# Editing a minibinder against an Fe-S oxidoreductase

The surface covered by this binder, on a bacterial Fe-S oxidoreductase, was mostly helical, with a strip of aromatic side chains bordered by charged ones. The binder was a helical miniprotein of 73 residues. All structures and binding outcomes described here were computed, and none was measured.

Target sequence: MQRLRDLSRLVEAVYGELDHTFGTYQQNSGLTCRPGCGACCNNPEIDATALEMLPLALEIYDQGRAEQVLQELEAYSGFACFHYVRHSLDGVQGQCGVYQQRPAICRMFGAAGVKDKQAGMRLSVCRTIKADRTAEYQQTLITMLSAPAPGIAAGKDRVRSLDYELGKQDLPINQALKMALERVLFMAYYSDFEQSEDVA

Starting binder sequence: MPRWQRNKHRLRALVRRLRKNPAAARAYDYMVGKGYSEDTVLHFFPFLYLAMDEGRYDVEAILEEFLRRKGLI

Here is the predicted structure of the unmutated complex.
């Protein structure tokens, strides 16, 4: 268990740096999400690694909810993020129920740099921000030439470099959480078994 | 009551999943043949799962380490 907690602290440290880097860029460019936007949480193409989900999995475990959440995830048939709290019937308005424990992609999504096939960096902006912040988007395309956006790939690599086995596979976000919960639970089960035999 | 006792179905599902690997199936058969308790046999598989998650895949070496930690060898 201690190895997973130490690793989770390293992941959270990277998350603090990603929040600063991407948040500063989004604030300075004006390419910010509106309050109550849930478009990304409703998107079936959001991926994460089990490593990215480890801080949330440990929080759920510490709350005594790990087995319950895992059972709910196994029964969940929706494509939206499991922790998304909807405020509209079409699912485009809402909020993240676990905002502080978001994986890396959720901290970078919205406005970021992605690699261009022409050996450069291009600006990637979500559809909702483009529509809400059209003038800011057009200006940022111009300033990108001298002030490039922070890269999503580099941000994900910073987390992935902390542990190869937990970080090697991108999964749909709900499956990544399931895998992280299983690892925490199986480690707890083994520790409990080992300790109960020692007490006899 | 330990958590694993309330959740043996998850341990049994893990055993079924990992026994698709022939080396893990041989490890299972070895432990049953030695007469180790069901609970001991079941808990090798979380130990194996976590070792594989750390990039270790030598099931025989992992089994030896498990048994040594339990005082069974």
């Amino acid at each position: 268990m201690q190895r997973l907690r130490d690793l989770s602290r390293l992941v959270e440290a990277v998350y603090g740096e990603l929040d600063h880097t991407f948040g500063t860029y989004q604030q300075n460019s004006g390419l910010t999400c509106r309050p109550g936007c849930g478009a990304c949480c409703n998107n079936p193409e959001i991926d994460a690694t089990a490593l990215e989900m480890l801080p949330l999995a440990l929080e759920i475990y510490d709350q005594g909810r790990a087995e319950q959440v895992l059972q709910e995830l196994e029964a969940y048939s929706g494509f939206a993020c499991f922790h998304y709290v909807r405020h509209s019937l079409d699912g485009v308005q809402g909020q993240c129920g676990v905002y502080q424990q978001r994986p890396a992609i959720c901290r970078m999504f919205g406005a970021a740099g992605v690699k261009d096939k022409q050996a450069g960096m291009r600006l990637s902006v979500c559809r909702t921000i483009k529509a809400d912040r059209t003038a800011e988007y057009q200006q940022t395309l111009i300033t990108m030439l001298s002030a490039p956006a922070p890269g999503i790939a580099a941000g994900k690599d910073r987390v992935r470099s902390l542990d190869y086995e937990l970080g090697k596979q991108d999964l749909p976000i709900n499956q990544a959480l399931k895998m992280a919960l299983e690892r925490v639970l199986f480690m707890a089960y083994y520790s409990d078994f080992e300790q109960s035999e020692d007490v006899a | 009551m330990p958590r694993w006792q309330r959740n043996k179905h998850r341990l049994r599902a893990l055993v079924r999943r990992l026994r698709k690997n022939p080396a893990a199936a041989r490890a299972y058969d070895y432990m049953v043949g030695k007469g180790y308790s069901e609970d001991t046999v079941l808990h090798f598989f979380p130990f194996l799962y976590l070792a594989m998650d750390e990039g270790r895949y030598d099931v025989e070496a992992i089994l030896e380490e498990f048994l040594r930690r339990k005082g069974l060898i």

The target's Phe186, Tyr189, Tyr190 and Phe193 formed the strip, with Glu67, Glu74, Glu165, Glu182 and Arg183 around it. The binder faced them mainly with helices 1 and 3, along with part of helix 4. Each step made one edit to the baseline, meaning the best design up to that point, and was compared with it.

## Step 1: p.Arg10Glu

Arg10, in binder helix 1, lay against the target's Leu70 and formed a salt bridge with its Glu74. The edit to glutamate was predicted to be highly unfavorable for binding. The variant could not be placed reliably on the target, plausibly because reversing the charge turned attraction to Glu74 into repulsion.

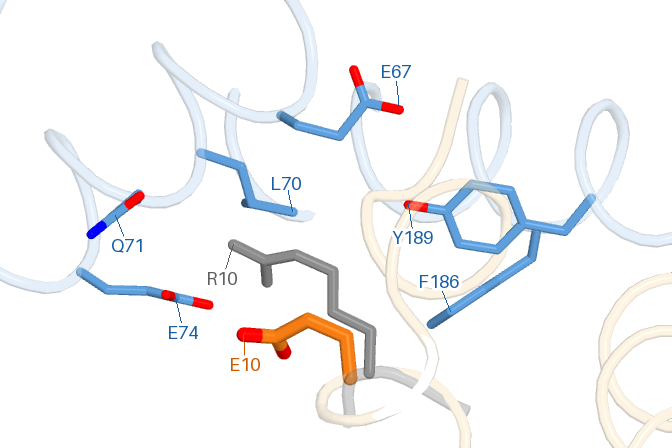
Close-up of p.Arg10Glu laid onto the baseline pose, with the old side chain gray, the new one orange, and target residues including Leu70 and Glu74 blue. Only one of the repeated predictions is pictured each time, with dashes for its possible hydrogen bonds; the discussion ignores those that don't recur across predictions.

## Step 2: p.Tyr57Lys

Tyr57, in a binder loop, made a hydrogen bond to the target's Glu165. With lysine there, the modelled interaction kept about the strength of the baseline. Lys57 found no lasting partner, while binder Leu50 gained contact with target Tyr190 and binder Phe66 lost it. The hydrogen bond seemed dispensable, but the baseline stayed unchanged.

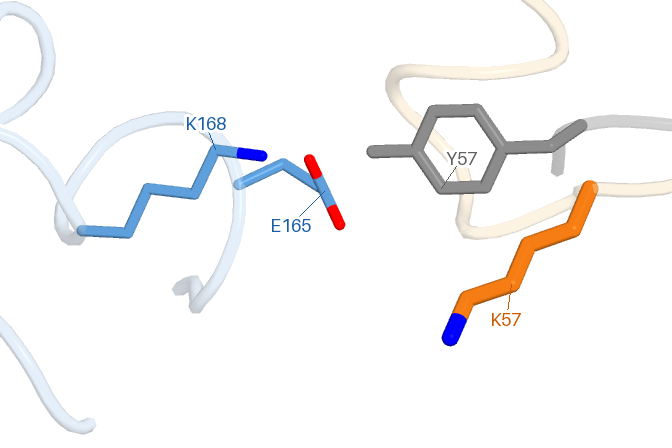
The p.Tyr57Lys edit beside target Glu165 and Lys168.

## Step 3: p.Glu54Gly

Glu54, in binder helix 3, only grazed the target's Arg3 and Glu165. The computed verdict on glycine was neutral, and the edit was not kept. Gly54 still brushed Glu165, and binder Asp53 lost its salt bridge to target Arg3. The glutamate side chain had apparently contributed little.

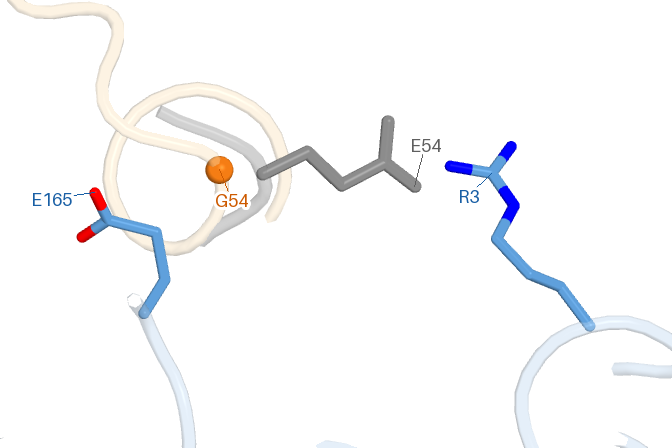
The p.Glu54Gly edit near target Arg3 and Glu165.

## Step 4: p.Leu14Phe

Leu14, in binder helix 1, rested on the target's Phe186. With phenylalanine, the design was predicted to rank below the baseline as a binder. No dependable bound arrangement emerged. Both side chains are hydrophobic, so the larger, stiffer ring may simply have fitted poorly.

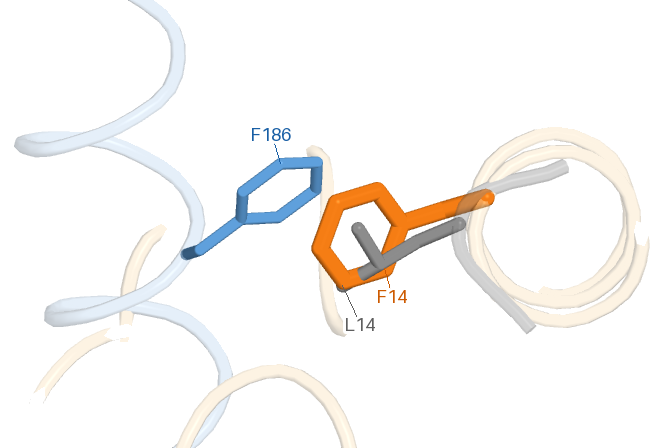
The p.Leu14Phe edit laid onto the baseline pose, with target Phe186.

## Step 5: p.Phe66Leu

Phe66, in binder helix 4, leaned against the target's Tyr190. Under the edit to leucine, predicted binding was far worse, and the binder's position became uncertain. Losing Tyr190 was an incomplete explanation, since that contact had vanished harmlessly in step 2. The ring may also have supported the binder's own fold.

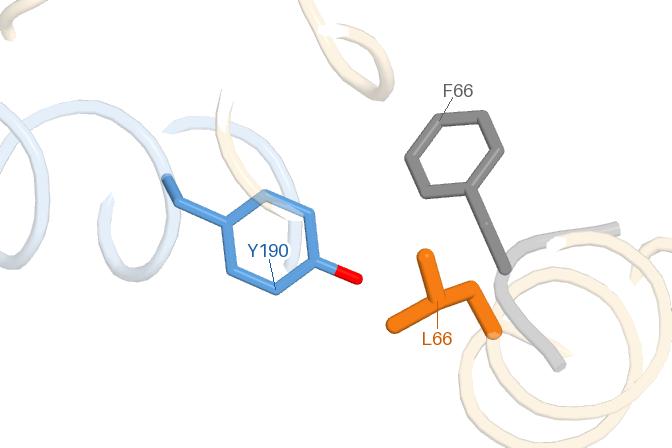
The p.Phe66Leu edit laid onto the baseline pose, with target Tyr190.

## Step 6: p.Arg3Lys

The binder's Arg3, in helix 1, touched target Tyr61 and Tyr189 and formed a salt bridge with target Glu67. The expected consequence of lysine was weakened binding. The model settled on no clear complex. Because the charge was preserved, arginine's longer reach or flat guanidinium group probably mattered.

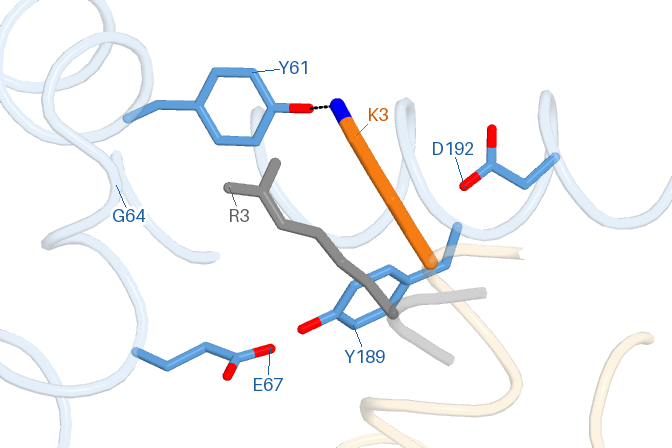
The p.Arg3Lys edit among target Tyr61, Glu67, Tyr189 and Asp192.

## Step 7: p.Phe47Val

Phe47, in binder helix 3, sat against the target's Tyr190. Valine was computed to be unfavorable for binding. The variant had no trustworthy placement from which to read contacts. Valine may have been too short to reach the tyrosine, and its branching near the backbone generally suits helices poorly.

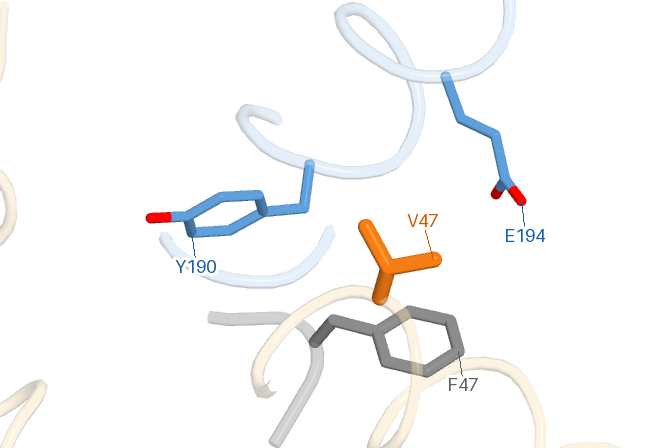
The p.Phe47Val edit beside target Tyr190 and Glu194.

## Step 8: p.Asp53Gly

Asp53, in binder helix 3, formed salt bridges with the target's Arg3 and Arg183 and pressed against its Leu166 and Arg183. With glycine, the predicted interaction gained greatly in strength, and this variant became the baseline.

Gly53 only skimmed target Glu165 and Arg183, but binder Leu11 now reached target Phe186. Removing the side chain may have let the binder settle better onto the aromatic strip. Salt bridges do not always repay the cost of stripping water from charged groups.

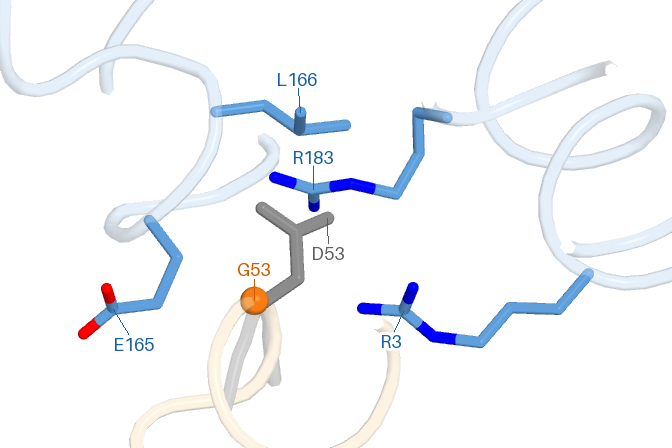
The p.Asp53Gly edit with target Arg3, Glu165, Leu166 and Arg183.

## Step 9: p.Lys70Arg

Lys70, in binder helix 4, lay along the target's Phe193. The modelled verdict on arginine was a large loss. No reliable docking remained, and the contacts did not explain why an edit that preserved charge cost so much.

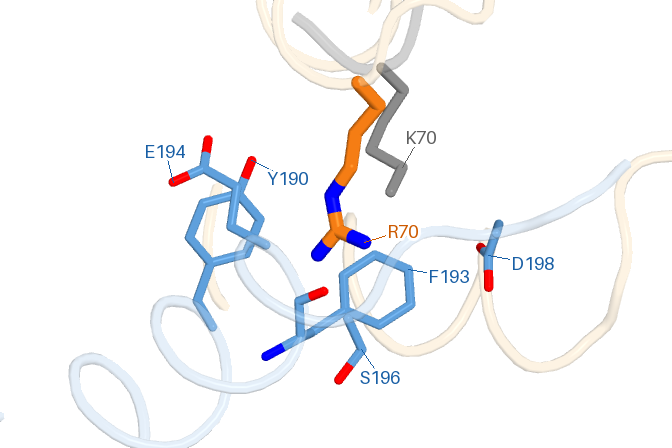
The p.Lys70Arg edit laid onto the baseline pose, near target Tyr190, Phe193 and Glu194.

## Step 10: p.Leu14Val

Binder Leu14 still met the target's Phe186 in this baseline. With valine, the design was expected to rank below the baseline in binding. Val14 kept that contact, but binder Leu11 came away from Phe186, and binder His43 from target Tyr190. The shorter side chain may have shifted how the helices sat on the strip.

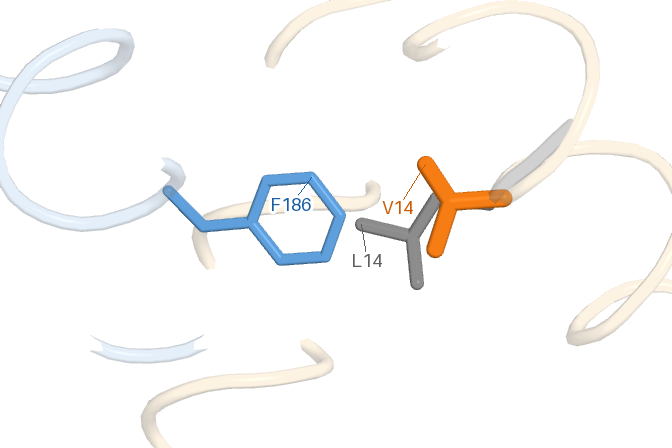
The p.Leu14Val edit beside target Phe186.

## Step 11: p.Arg10Trp

Besides its contacts with target Leu70 and Glu74, binder Arg10 now made a hydrogen bond to the backbone of target Glu67. Under the edit to tryptophan, computed binding was worse.

Trp10 spread across the target's Glu67, Leu70, Gln71 and Glu74 without the salt bridge or hydrogen bond, and binder Leu11 lost target Phe186. Together with step 1, this suggested that the acidic patch preferred positive charge, for which bulk could not compensate.

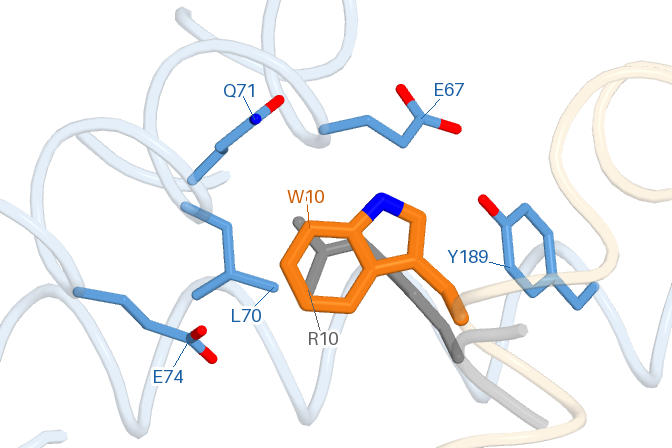
The p.Arg10Trp edit with target Glu67, Leu70, Gln71 and Glu74.

## Step 12: p.Arg69Leu

Arg69, in binder helix 4, formed a salt bridge with the target's Glu194. The predicted consequence of leucine was greatly weakened binding. The model could not position the variant with confidence. A likely cause was the loss of charge pairing, since leucine offers a carboxylate no polar partner.

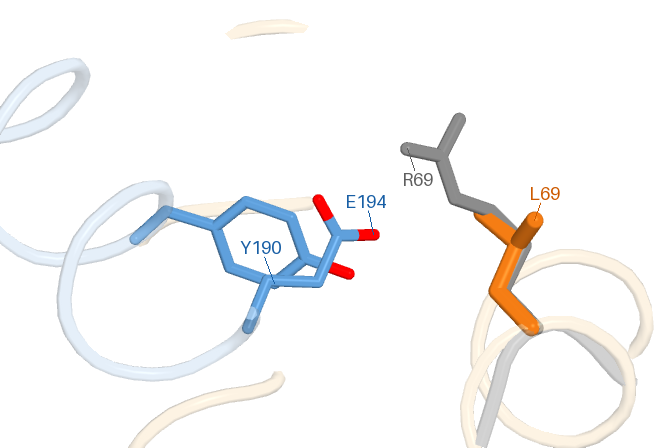
The p.Arg69Leu edit laid onto the baseline pose, with target Tyr190 and Glu194.

## Step 13: p.Leu14Tyr

This edit put tyrosine where binder Leu14 touched the target's Phe186. It was modelled as strongly unfavorable for binding, and no convincing complex resulted. The ring may have crowded the site while bringing a hydroxyl into nonpolar surroundings. With phenylalanine and valine also faring poorly, the position seemed to select for leucine's size and shape.

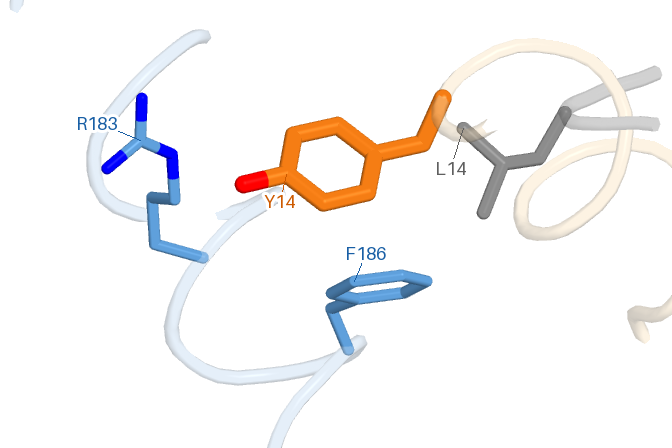
The p.Leu14Tyr edit near target Arg183 and Phe186.

## Step 14: p.Trp4Arg

Trp4, in binder helix 1, covered the target's Tyr189, Asp192 and Phe193. With arginine, the computed interaction lost much of its strength against the baseline.

Arg4 made only glancing contact with Phe193. Its binder neighbor Arg3 paired with target Asp192 and left target Tyr61, Glu67 and Tyr189. A flexible, charged side chain probably could not replace the broad ring surface at this end of the strip.

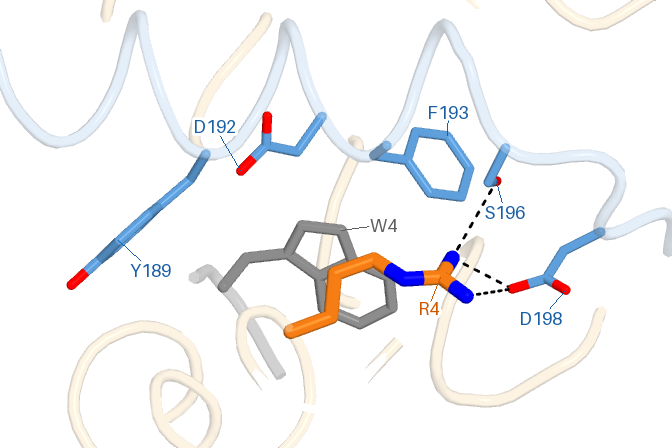
The p.Trp4Arg edit with target Tyr189, Asp192 and Phe193.

## Step 15: p.Pro46Leu

Pro46, in binder helix 3, touched the target's Phe186 and Tyr190 only lightly in this baseline. The predicted verdict on leucine was a gain, and the edit was carried forward alongside p.Asp53Gly.

Leu46 nestled among target Phe186, Tyr189, Tyr190 and Phe193. Binder Leu11 also reached Phe193, and binder His43 gained a hydrogen bond to target Glu194, while binder Arg3 switched its salt bridge from target Glu67 to Asp192. Leucine probably filled hydrophobic space that proline had left open. It also restored a backbone NH, which may have helped the helix.

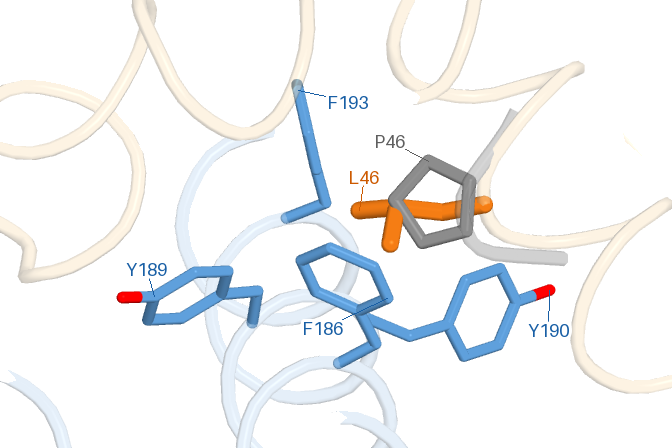
The p.Pro46Leu edit among target Phe186, Tyr189, Tyr190 and Phe193.

## Step 16: p.Phe47Tyr

Binder Phe47 still bore against the target's Tyr190. With tyrosine, the design ranked alongside the baseline in predicted binding and was not adopted. Tyr47 held the same contact. Set beside the valine result, this suggested that the ring mattered and the added hydroxyl made little difference.

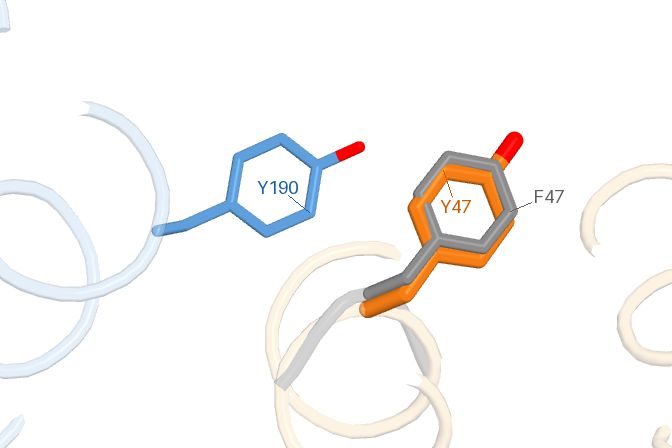
The p.Phe47Tyr edit beside target Tyr190.

## Step 17: p.Trp4Tyr

Binder Trp4 lay over the target's Tyr189, Asp192 and Phe193, and now also made a hydrogen bond to its Ser196. Under the edit to tyrosine, modelled binding was essentially unaffected, so the baseline stood.

Tyr4 kept the packing without the hydrogen bond, and binder Asp39 gained contact with target Phe193. Unlike arginine, a smaller aromatic side chain appeared sufficient.

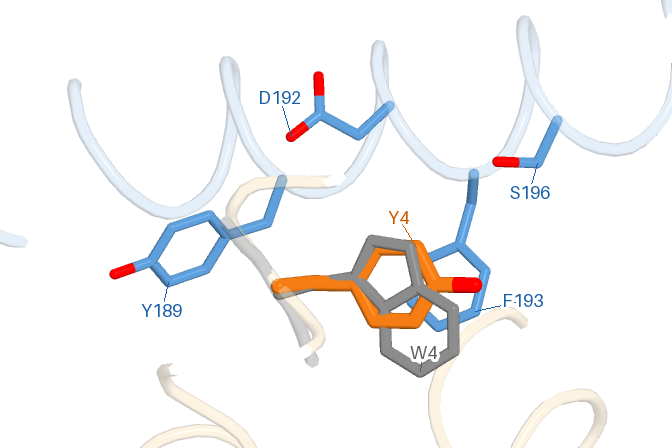
The p.Trp4Tyr edit with target Tyr189, Asp192, Phe193 and Ser196.

## Step 18: p.Leu42Phe

Leu42, in binder helix 3, rested against the target's Phe193. The expected consequence of phenylalanine was preserved binding, and the edit was not kept. Phe42 still met Phe193, while binder Leu11 lost touch with it, so any benefit from the larger ring may have been offset.

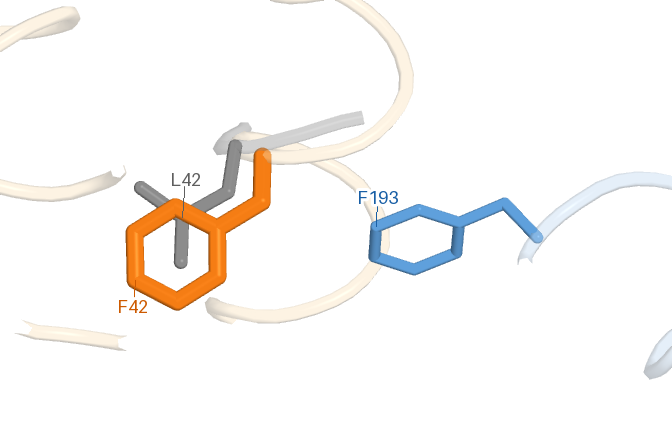
The p.Leu42Phe edit beside target Phe193.

## The final design: p.Pro46Leu/p.Asp53Gly

The best design overall was the baseline set in step 15, carrying p.Pro46Leu/p.Asp53Gly. It was predicted to bind far better than the start, and its interface was modelled with confidence.

Final binder sequence: MPRWQRNKHRLRALVRRLRKNPAAARAYDYMVGKGYSEDTVLHFFLFLYLAMGEGRYDVEAILEEFLRRKGLI

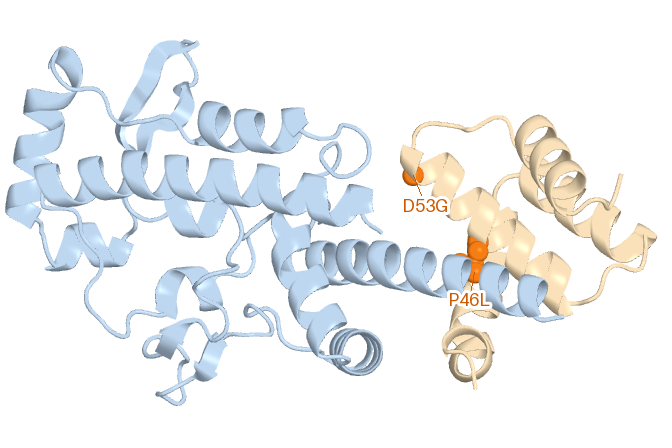
The whole final complex, with the target pale blue, the binder pale orange, and the side chains that differ from the start as orange spheres.

## What this target wants from a binder

The predictions favored close hydrophobic coverage of the target's Phe186, Tyr189, Tyr190 and Phe193. Leucine at binder position 46 spanned this strip, supported by binder Leu11 and Leu50. Binder position 4 accepted tryptophan or tyrosine, position 47 phenylalanine or tyrosine, and position 42 leucine or phenylalanine. Leucine did best at position 14, and phenylalanine was preferred at 66, perhaps for the sake of the fold.

Around the strip, the predictions favored particular basic residues on the binder: Arg10 facing target Glu74, along with Arg3, Arg69 and Lys70. In the final model, binder Arg3 paired with target Asp192, and binder Lys70 with target Glu194 and Glu197. At binder position 53, glycine was favored over aspartate, and its backbone made a hydrogen bond to target Arg183.

The edits to avoid, by these predictions, were those that removed the binder's positive charge at 10 or 69, took away the ring at 4, 47 or 66, or changed the size of residue 14. Even exchanging arginine and lysine at 3 or 70 weakened predicted binding, so the target appeared to select for side-chain shape as well as charge.